Interviewer: What is the target?

Designer: A bacterial Pleckstrin homology domain-containing protein from Brochothrix thermosphacta, possibly just one domain of it. The site spans a helix, neighbouring strands and two loops. Every structure and binding outcome here is computed, with no experiment behind it.

Interviewer: The target sequence is: MSTLKALNDSKSEGLEKILHTINHLSSSNIHIRKHLEVSHRQSFTIYDMLSDAKIGSITANYQADTITIQSQVHSDIRLYTITEPKDYLKLLFYLSDIK

The starting binder, a nanobody, is: QVQLQESGGGLVQAGGSLRLSCAASGTTSSIDAMGWYRQAPGKERELVASIFRGGRTAYADSVKGRFTISRDNAKNTVYLQMNSLKPEDTAVYYCAVRRYSGSVSGDSILYWGQGTQVTVSS

Folding the sequences together gives this model.
């Protein structure tokens, strides 16, 4: 069974819950908005908290159990495989420094 | 749902100082960022200084070392201390506040004050 899918179905450990938590813990200078959902993929856009400049994006792939973060500031793409809930900490560390 | 009241603008000679204040009232529990913009005649509004929930600050290059943003969380008030003022600092200064629920599907709203005029004479 896909771990990311199972976490998302639980809703208490779903990606949106984790992103909400990250928004409050890791950075007060970004806000993350849900964007497109197509098939097994869900995207989110990362904005500067005050200016609304787009600074990156997040894509969850529920078939591959991966989260990809693209930074426009660093011109960088990071891919994280989610095998257990503590893997979300990798997102926290990266997102806290995305600007 | 957030009301912003600016004060502290006025006329000052070059080299002088002013302190702007902006008090936020209403639904203030989710204010994540506060800042100051300015707009001179014929120019686009520009971000001058920001202060975020964790206390981190950011400044436009043109004001670094001269302006200081700070906040009083108990009063929900943000301040802009403007020192060593130059005629090019002449503008209407606007307070801005971001209210963000933290939810990717929830509200994220930018509120604006009415503006306060700062005029720096040579």
């Amino acid at each position: 069974m896909s771990t990311l899918k199972a976490l998302n179905d639980s809703k208490s450990e779903g990606l949106e819950k984790i992103l909400h938590t990250i928004n409050h813990l890791s950075s007060s200078n970004i806000h993350i908005r849900k964007h497109l959902e197509v098939s097994h993929r869900q995207s989110f856009t990362i904005y500067d908290m005050l200016s609304d400049a787009k600074i990156g994006s997040i894509t969850a792939n529920y078939q591959a159990d991966t989260i990809t973060i693209q930074s426009q500031v660093h011109s960088d793409i990071r891919l994280y495989t989610i095998t257990e809930p503590k893997d979300y900490l990798k997102l926290l560390f990266y997102l806290s420094d995305i600007k | 749902q957030v009301q912003l009241q600016e004060s502290g603008g006025g006329l000052v000679q070059a080299g002088g100082s002013l302190r702007l204040s902006c008090a936020a009232s209403g639904t203030t529990s989710s204010i994540d960022a506060m800042g100051w913009y300015r707009q001179a005649p014929g120019k686009e509004r520009e971000l001058v200084a920001s202060i975020f929930r964790g206390g981190r600050t950011a400044y436009a290059d043109s004001v670094k070392g001269r302006f200081t943003i700070s906040r009083d969380n108990a009063k929900n008030t943000v301040y802009l201390q403007m020192n060593s003022l130059k005629p090019e600092d002449t503008a209407v200064y606007y307070c801005a506040v971001r209210r963000y629920s933290g939810s990717v599907s929830g509200d994220s709203i930018l509120y604006w004050g009415q503006g306060t005029q700062v005029t720096v004479s040579s």

How do they meet?

Designer: Numbering runs sequentially along each chain, with no antibody scheme. The binder's CDR3 loop lies along the target's helix, from E16 to H24, and the strand from H31 to K34. CDR2 meets the target loop around S28, while CDR1 touches target M49 and L50. Binder R98 forms a salt bridge with target D52. Each trial alters the parent sequence, meaning the best design so far.

Interviewer: True or false: the S101→T variant is predicted to bind less tightly than the parent sequence.

Designer: True, far less. Binder S101, in CDR3, hydrogen bonds to target H24 through its backbone, and with threonine no reliable pose emerges. Branching so near the backbone may disturb the loop's shape. We keep serine.

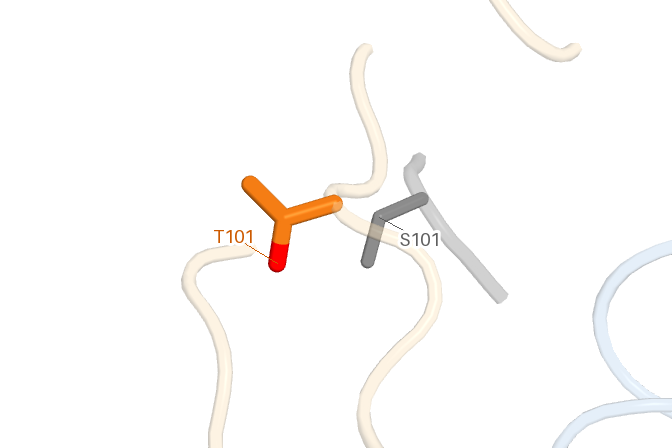
Binder substitution S101→T, with no target residue near enough to draw; close-ups show old side chains in gray, new ones in orange and target residues in blue. These views use one predicted model apiece and draw its polar contacts as dashes; the discussion ignores those that don't recur across predictions.

Interviewer: Rate A96→M, S101→L and G106→L together: helps, hurts or neutral?

Designer: Hurts badly, in the prediction. In CDR3, A96 grazes target L50, while the backbones of S101 and G106 bond to target H24 and R33. The variant has no dependable placement. Larger side chains may crowd these close approaches, but I can't single one out. We drop all three.

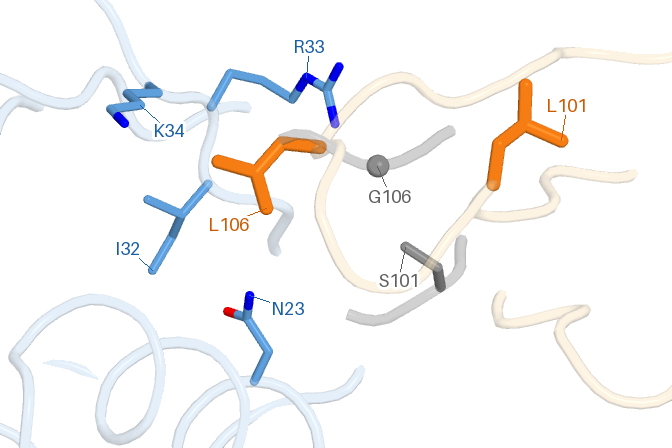
Binder G106→L and S101→L, overlaid on the parent pose near target N23, I32, R33 and K34.

Interviewer: Could G35→W, R56→L and V104→Y boost predicted affinity?

Designer: No, they likely reduce it sharply. G35 in CDR1 skims target L50, and R56 in CDR2 rests on target N29. V104 in CDR3 nestles among target E16, L19, I32, K34 and F44, pairing backbones with K34. Either new ring might be too bulky, though with no trustworthy pose that is a guess. The parent sequence stands.

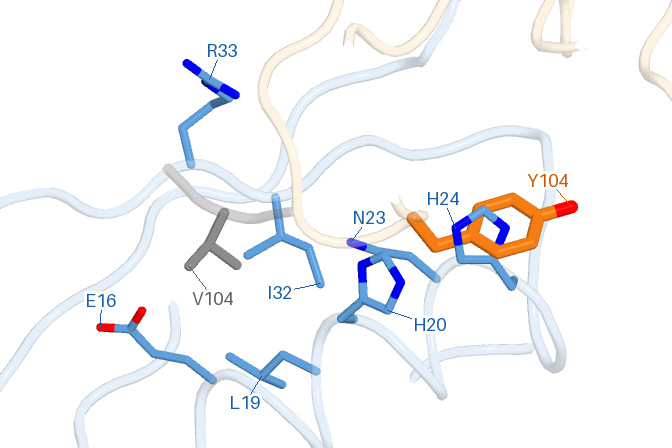
Binder V104→Y, overlaid on the parent pose near target E16, L19, H20 and I32.

Interviewer: Up, down or flat: what does D32→N do to predicted binding?

Designer: Up. This CDR1 residue leans on target M49 before and after. Elsewhere, binder G54 gains a backbone bond with target S26, while binder F52 and R53 lose their packing on target S28, and R53 its bond to target H24. That exchange doesn't clearly explain the gain, but removing a negative charge beside methionine may help. N32 joins the parent sequence.

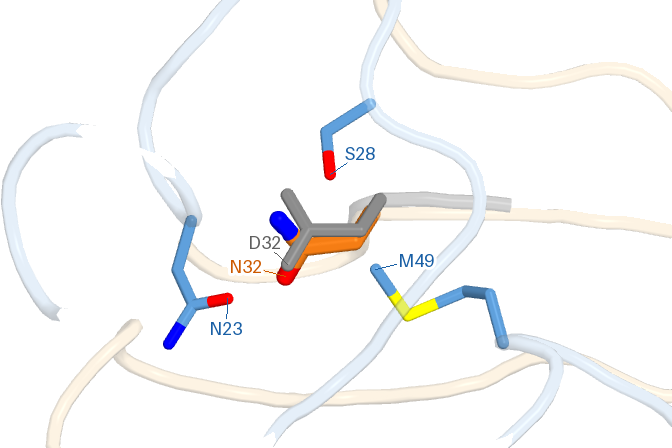
Binder D32→N with target N23, S28 and M49.

Interviewer: V104→L: keep or toss, going by predicted binding?

Designer: Either; it is about the same. Leucine retains the packing on target E16, L19 and I32 and the backbone bond with K34, but gives up packing on R33, K34 and F44. Around target L50, binder R98 gains a bond as framework Y37 and L47 lose contact. The patch seems to accept either hydrophobic side chain. Valine stays.

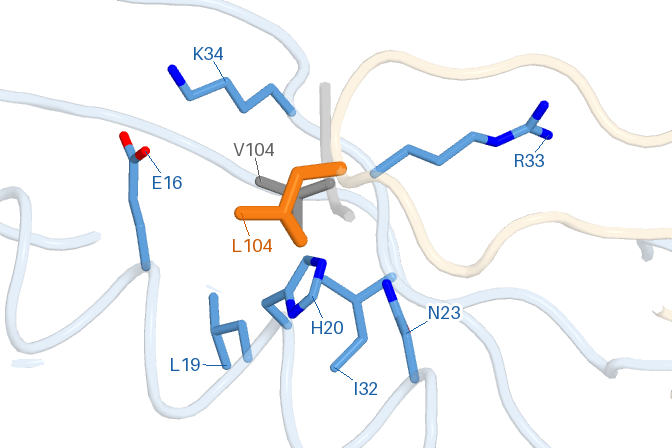
Binder V104→L with target E16, L19, I32 and K34.

Interviewer: My colleague expects F52→Y, S101→P and S108→T together to weaken predicted binding. Is that so?

Designer: Yes, it comes out weaker. In CDR2, Y52 keeps phenylalanine's contacts with target N29 and M49 and adds a hydrogen bond to D48. But P101, lacking a backbone NH, only brushes target H24. In CDR3, T108 merely rests against target H31, where serine bonds to it and packs on R33. Those losses may outweigh the new bond, and we carry nothing forward.

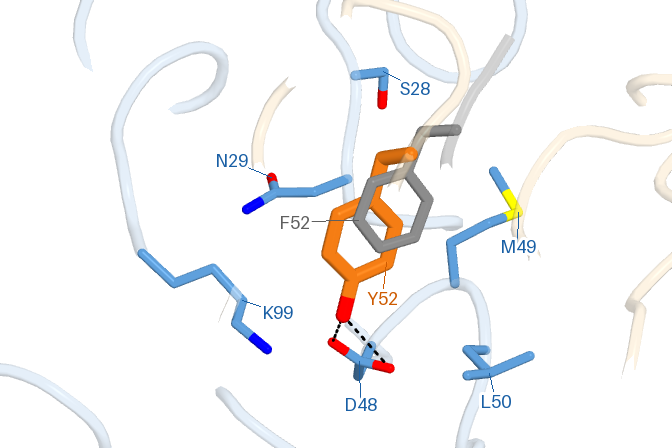
Binder F52→Y with target N29, D48 and M49.

Interviewer: True or false: S50→Y, Y100→R and S108→K give looser predicted binding than the parent sequence.

Designer: True, by a wide margin. S50 in CDR2 lightly touches target L50. Y100 in CDR3 packs on target N23, H31 and M49, bonding to N23 and the I32 backbone, and S108 bonds to target H31. No convincing complex forms. Two new positive charges near target R33 could be responsible, though neither is tested alone. We discard the set.

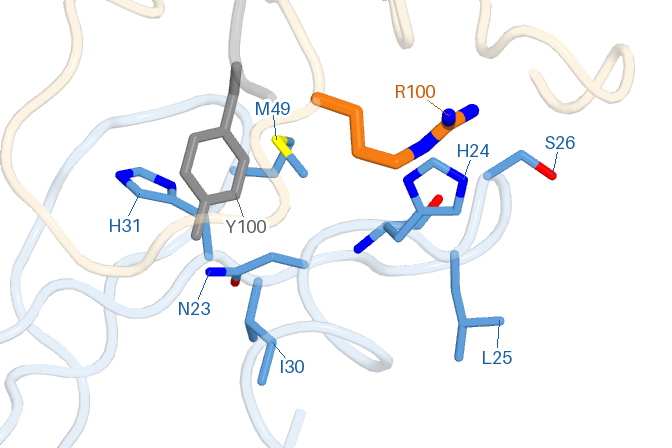
Binder Y100→R with target N23, H31 and M49.

Interviewer: How would you rate G54→I, V104→I and S105→N?

Designer: They hurt predicted binding greatly, leaving the pose uncertain. G54 in CDR2 supplies the backbone bond to target S26, V104 fills the patch by target L19 and I32, and S105 in CDR3 skirts target E16, R33 and K34. Glycine allows backbone angles that isoleucine resists, which is one possible cause. The parent sequence is unchanged.

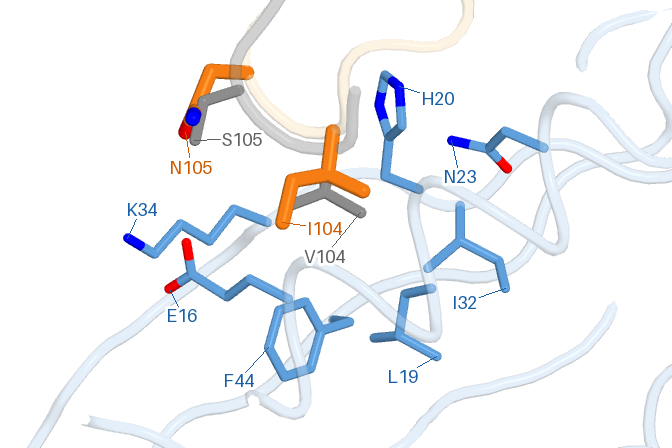
Binder V104→I and S105→N with target E16, L19, I32 and K34.

Interviewer: Might A33→P, G54→A and S105→F raise predicted affinity?

Designer: No, it falls steeply, with no settled pose. Binder A33 in CDR1 sits against target M49 and L50, and proline could distort it. G54's backbone bond to target S26 is again at stake, and phenylalanine adds bulk near target K34. The blame can't be divided, and none is kept.

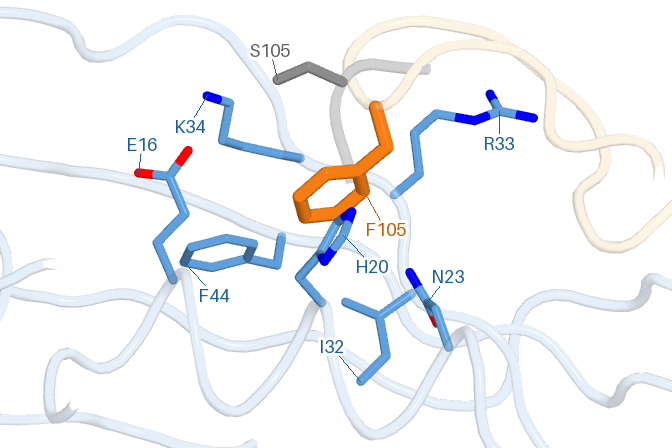
Binder S105→F with target E16, R33 and K34.

Interviewer: S50→Y, R53→E and Y100→W: is predicted binding up, down or flat?

Designer: Down. Y50 now presses on target L50, but E53 in CDR2 loses arginine's faint contact with target H24 and S26. W100 packs on target N23, H31 and R33, without tyrosine's hydrogen bonds or its M49 contact. The binder shifts, separating its N32 from target M49 and its G54 from target S26. The added bulk may displace it. We stay with the parent sequence.

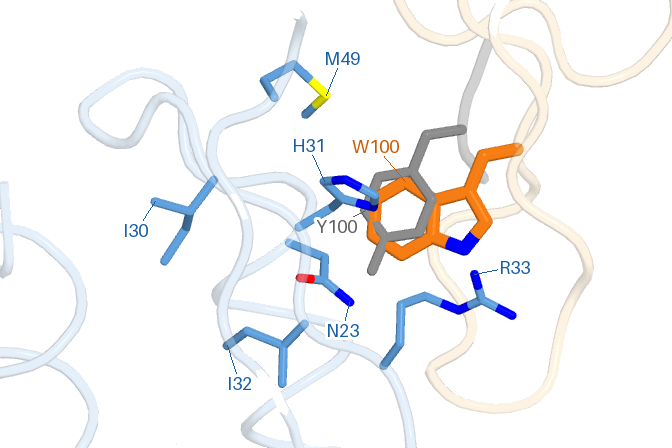
Binder Y100→W with target N23, H31, R33 and M49.

Interviewer: Keep or toss A33→E, S103→P and G106→R?

Designer: Toss; predicted binding is far worse, and the binder finds no clear position. In the parent sequence, the CDR3 backbone at S103 and G106 bonds to target R33. Proline could disrupt that, and arginine brings a like charge close. Glutamate puts charge where alanine meets hydrophobic target M49 and L50. Any of these could be responsible.

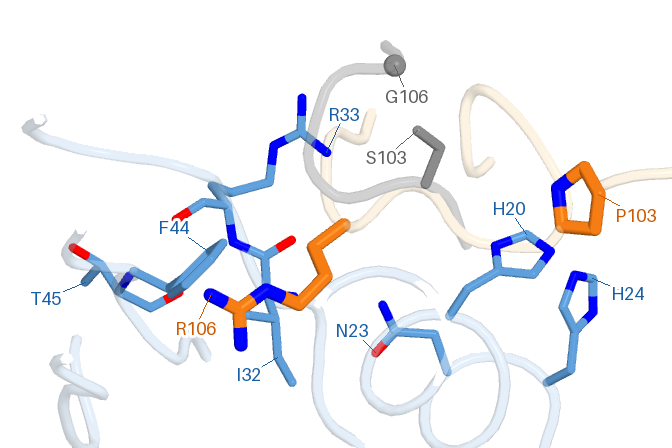
Binder G106→R and S103→P, overlaid on the parent pose near target H20, I32 and R33.

Interviewer: My colleague thinks S50→E alone lowers predicted affinity. Do you agree?

Designer: Yes, it is much lower. Serine only grazes target L50, yet with glutamate there is no credible pose. Burying a carboxylate beside that leucine, near target D48, is plausibly costly. Even a light contact can restrict what fits, so serine stays.

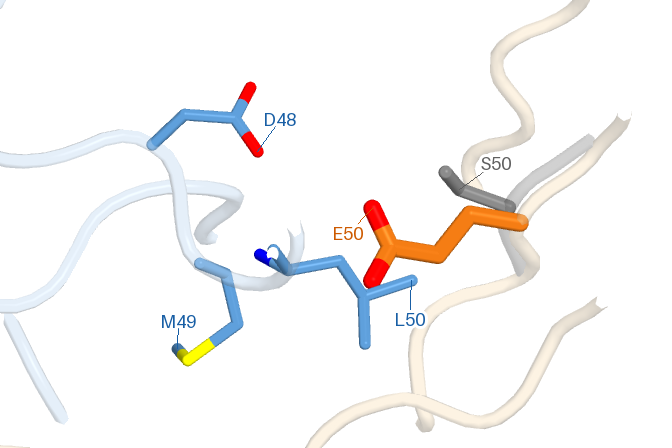
Binder S50→E, overlaid on the parent pose near target D48, M49 and L50.

Interviewer: True or false: Y100→L weakens predicted binding.

Designer: False; it is roughly equal. Leucine still packs on target N23, H31 and M49, without tyrosine's hydrogen bonds. Binder R53 gains contact with target S26, and binder V104 loses contact with target I32. I infer that packing matters more at 100 than those bonds do. With no gain, tyrosine remains.

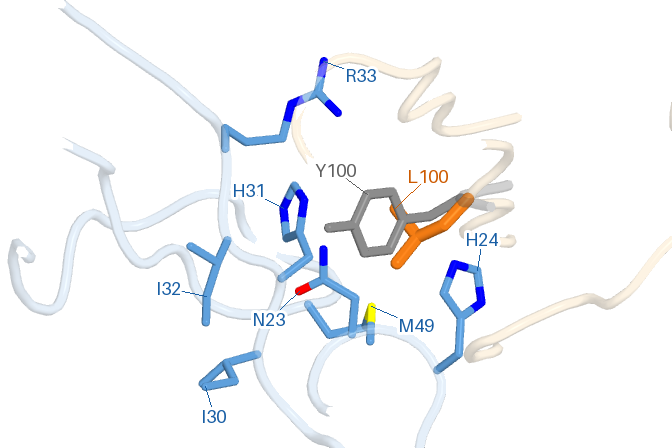
Binder Y100→L with target N23, H31 and M49.

Interviewer: Do F52→I, Y100→H and V104→L help, hurt or make no difference?

Designer: They help, by the prediction. I52 leaves target M49 and lies along S27, S28 and N29. H100 packs on target N23 and H31 and bonds to H31, losing tyrosine's bonds and M49 contact. L104 reaches target H20 and keeps the K34 backbone bond. Binder R98 also engages target L50. Leucine alone is neutral, so the gain probably involves the other substitutions or the combination. All three enter the parent sequence.

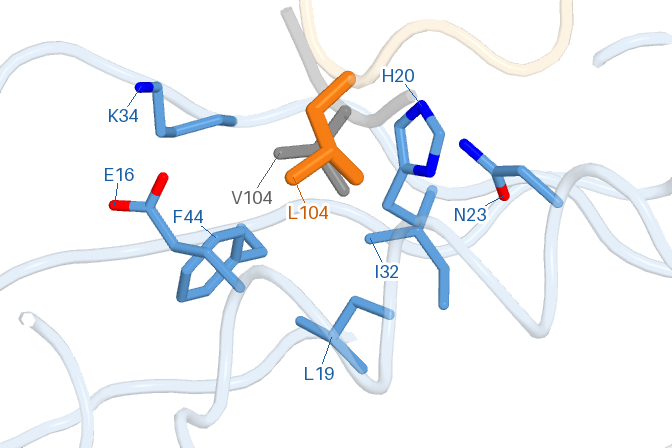
Binder V104→L with target E16, L19, H20, I32 and K34.

Interviewer: Could I52→F, H100→F and L104→T strengthen predicted binding?

Designer: No, they weaken it greatly, and the pose becomes unreliable. The contacts at stake are I52's with the target S27 loop, H100's with target H31, and L104's with target L19 and I32. Phenylalanine at 52 is tolerated in earlier designs. I suspect polar threonine suits the hydrophobic patch poorly, but it isn't isolated. We adopt none.

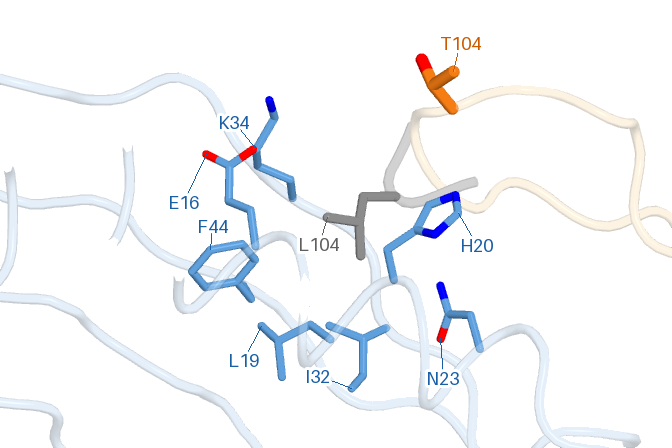
Binder L104→T, overlaid on the parent pose near target L19, H20, I32 and F44.

Interviewer: Up, down or flat for predicted binding with N32→R, R56→G and H100→F?

Designer: Up. R32 keeps the target M49 contact and reaches the backbones of target N23 and L25, where arginine can donate hydrogen bonds to carbonyls. F100 loses the bond to target H31 but adds R33 and M49 to its packing. G56 gives up arginine's hold on target N29. Binder G106 bonds to target R33, and binder L110 meets target L50. The credit can't be split, though F100 evidently isn't harmful in every setting. This becomes the parent sequence.

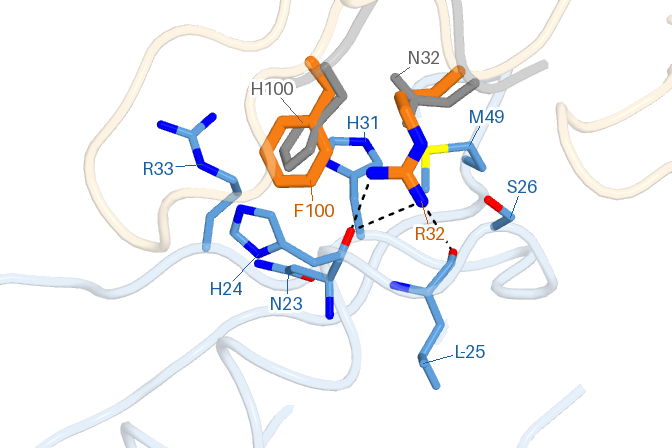
Binder H100→F and N32→R with target N23, L25, H31, R33 and M49.

Interviewer: G102→S: keep or toss?

Designer: Toss; predicted binding drops drastically. This CDR3 glycine bonds to target N23 through its backbone, and serine leaves no well-defined pose. There may be no room for a side chain against the helix, or the turn may need glycine's flexibility.

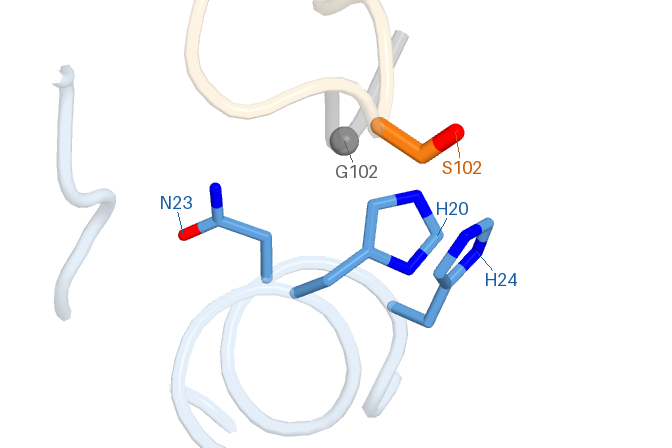
Binder G102→S with target H20, N23 and H24.

Interviewer: Which design is best overall?

Designer: The one carrying D32→R, F52→I, R56→G, Y100→F and V104→L. It is predicted to bind far better than the start, with a confidently modelled interface.

Its sequence is: QVQLQESGGGLVQAGGSLRLSCAASGTTSSIRAMGWYRQAPGKERELVASIIRGGGTAYADSVKGRFTISRDNAKNTVYLQMNSLKPEDTAVYYCAVRRFSGSLSGDSILYWGQGTQVTVSS

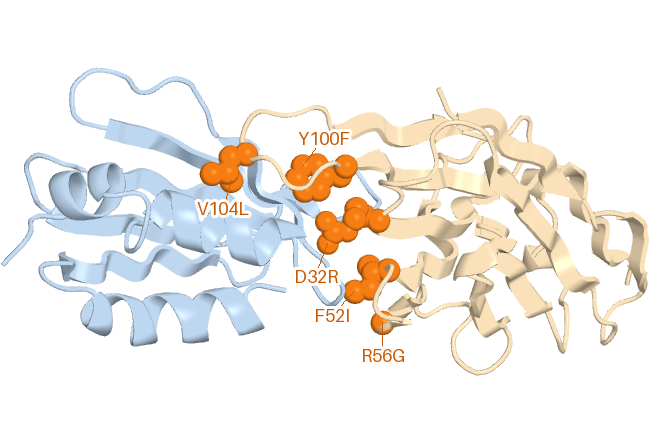
The final complex, with the target pale blue, the binder pale orange and side chains that differ from the start as orange spheres.

Interviewer: So what does this target want from a binder?

Designer: The predictions favor a CDR3 whose backbone bonds to target N23, H24, R33 and K34. Binder 104 suits valine or leucine against target L19 and I32. Binder 100 needs to pack on target N23 and H31: phenylalanine, tyrosine, leucine and histidine all serve in some setting. Binder S108 bonds to target H31, and R98 grips the target loop from M49 to D52.

Outside CDR3, they favor asparagine over aspartate at binder 32, with arginine there in the best design. That design has isoleucine at 52 and glycine at 54 along the target's S26 to N29 loop, and small residues at 33 and 50 against target L50.

The clearest things to avoid are threonine at binder 101, serine at 102 and glutamate at 50, each sharply unfavorable alone. Replacing G54 or G106, or adding proline at the interface, also fares poorly in the predictions, though only alongside other substitutions.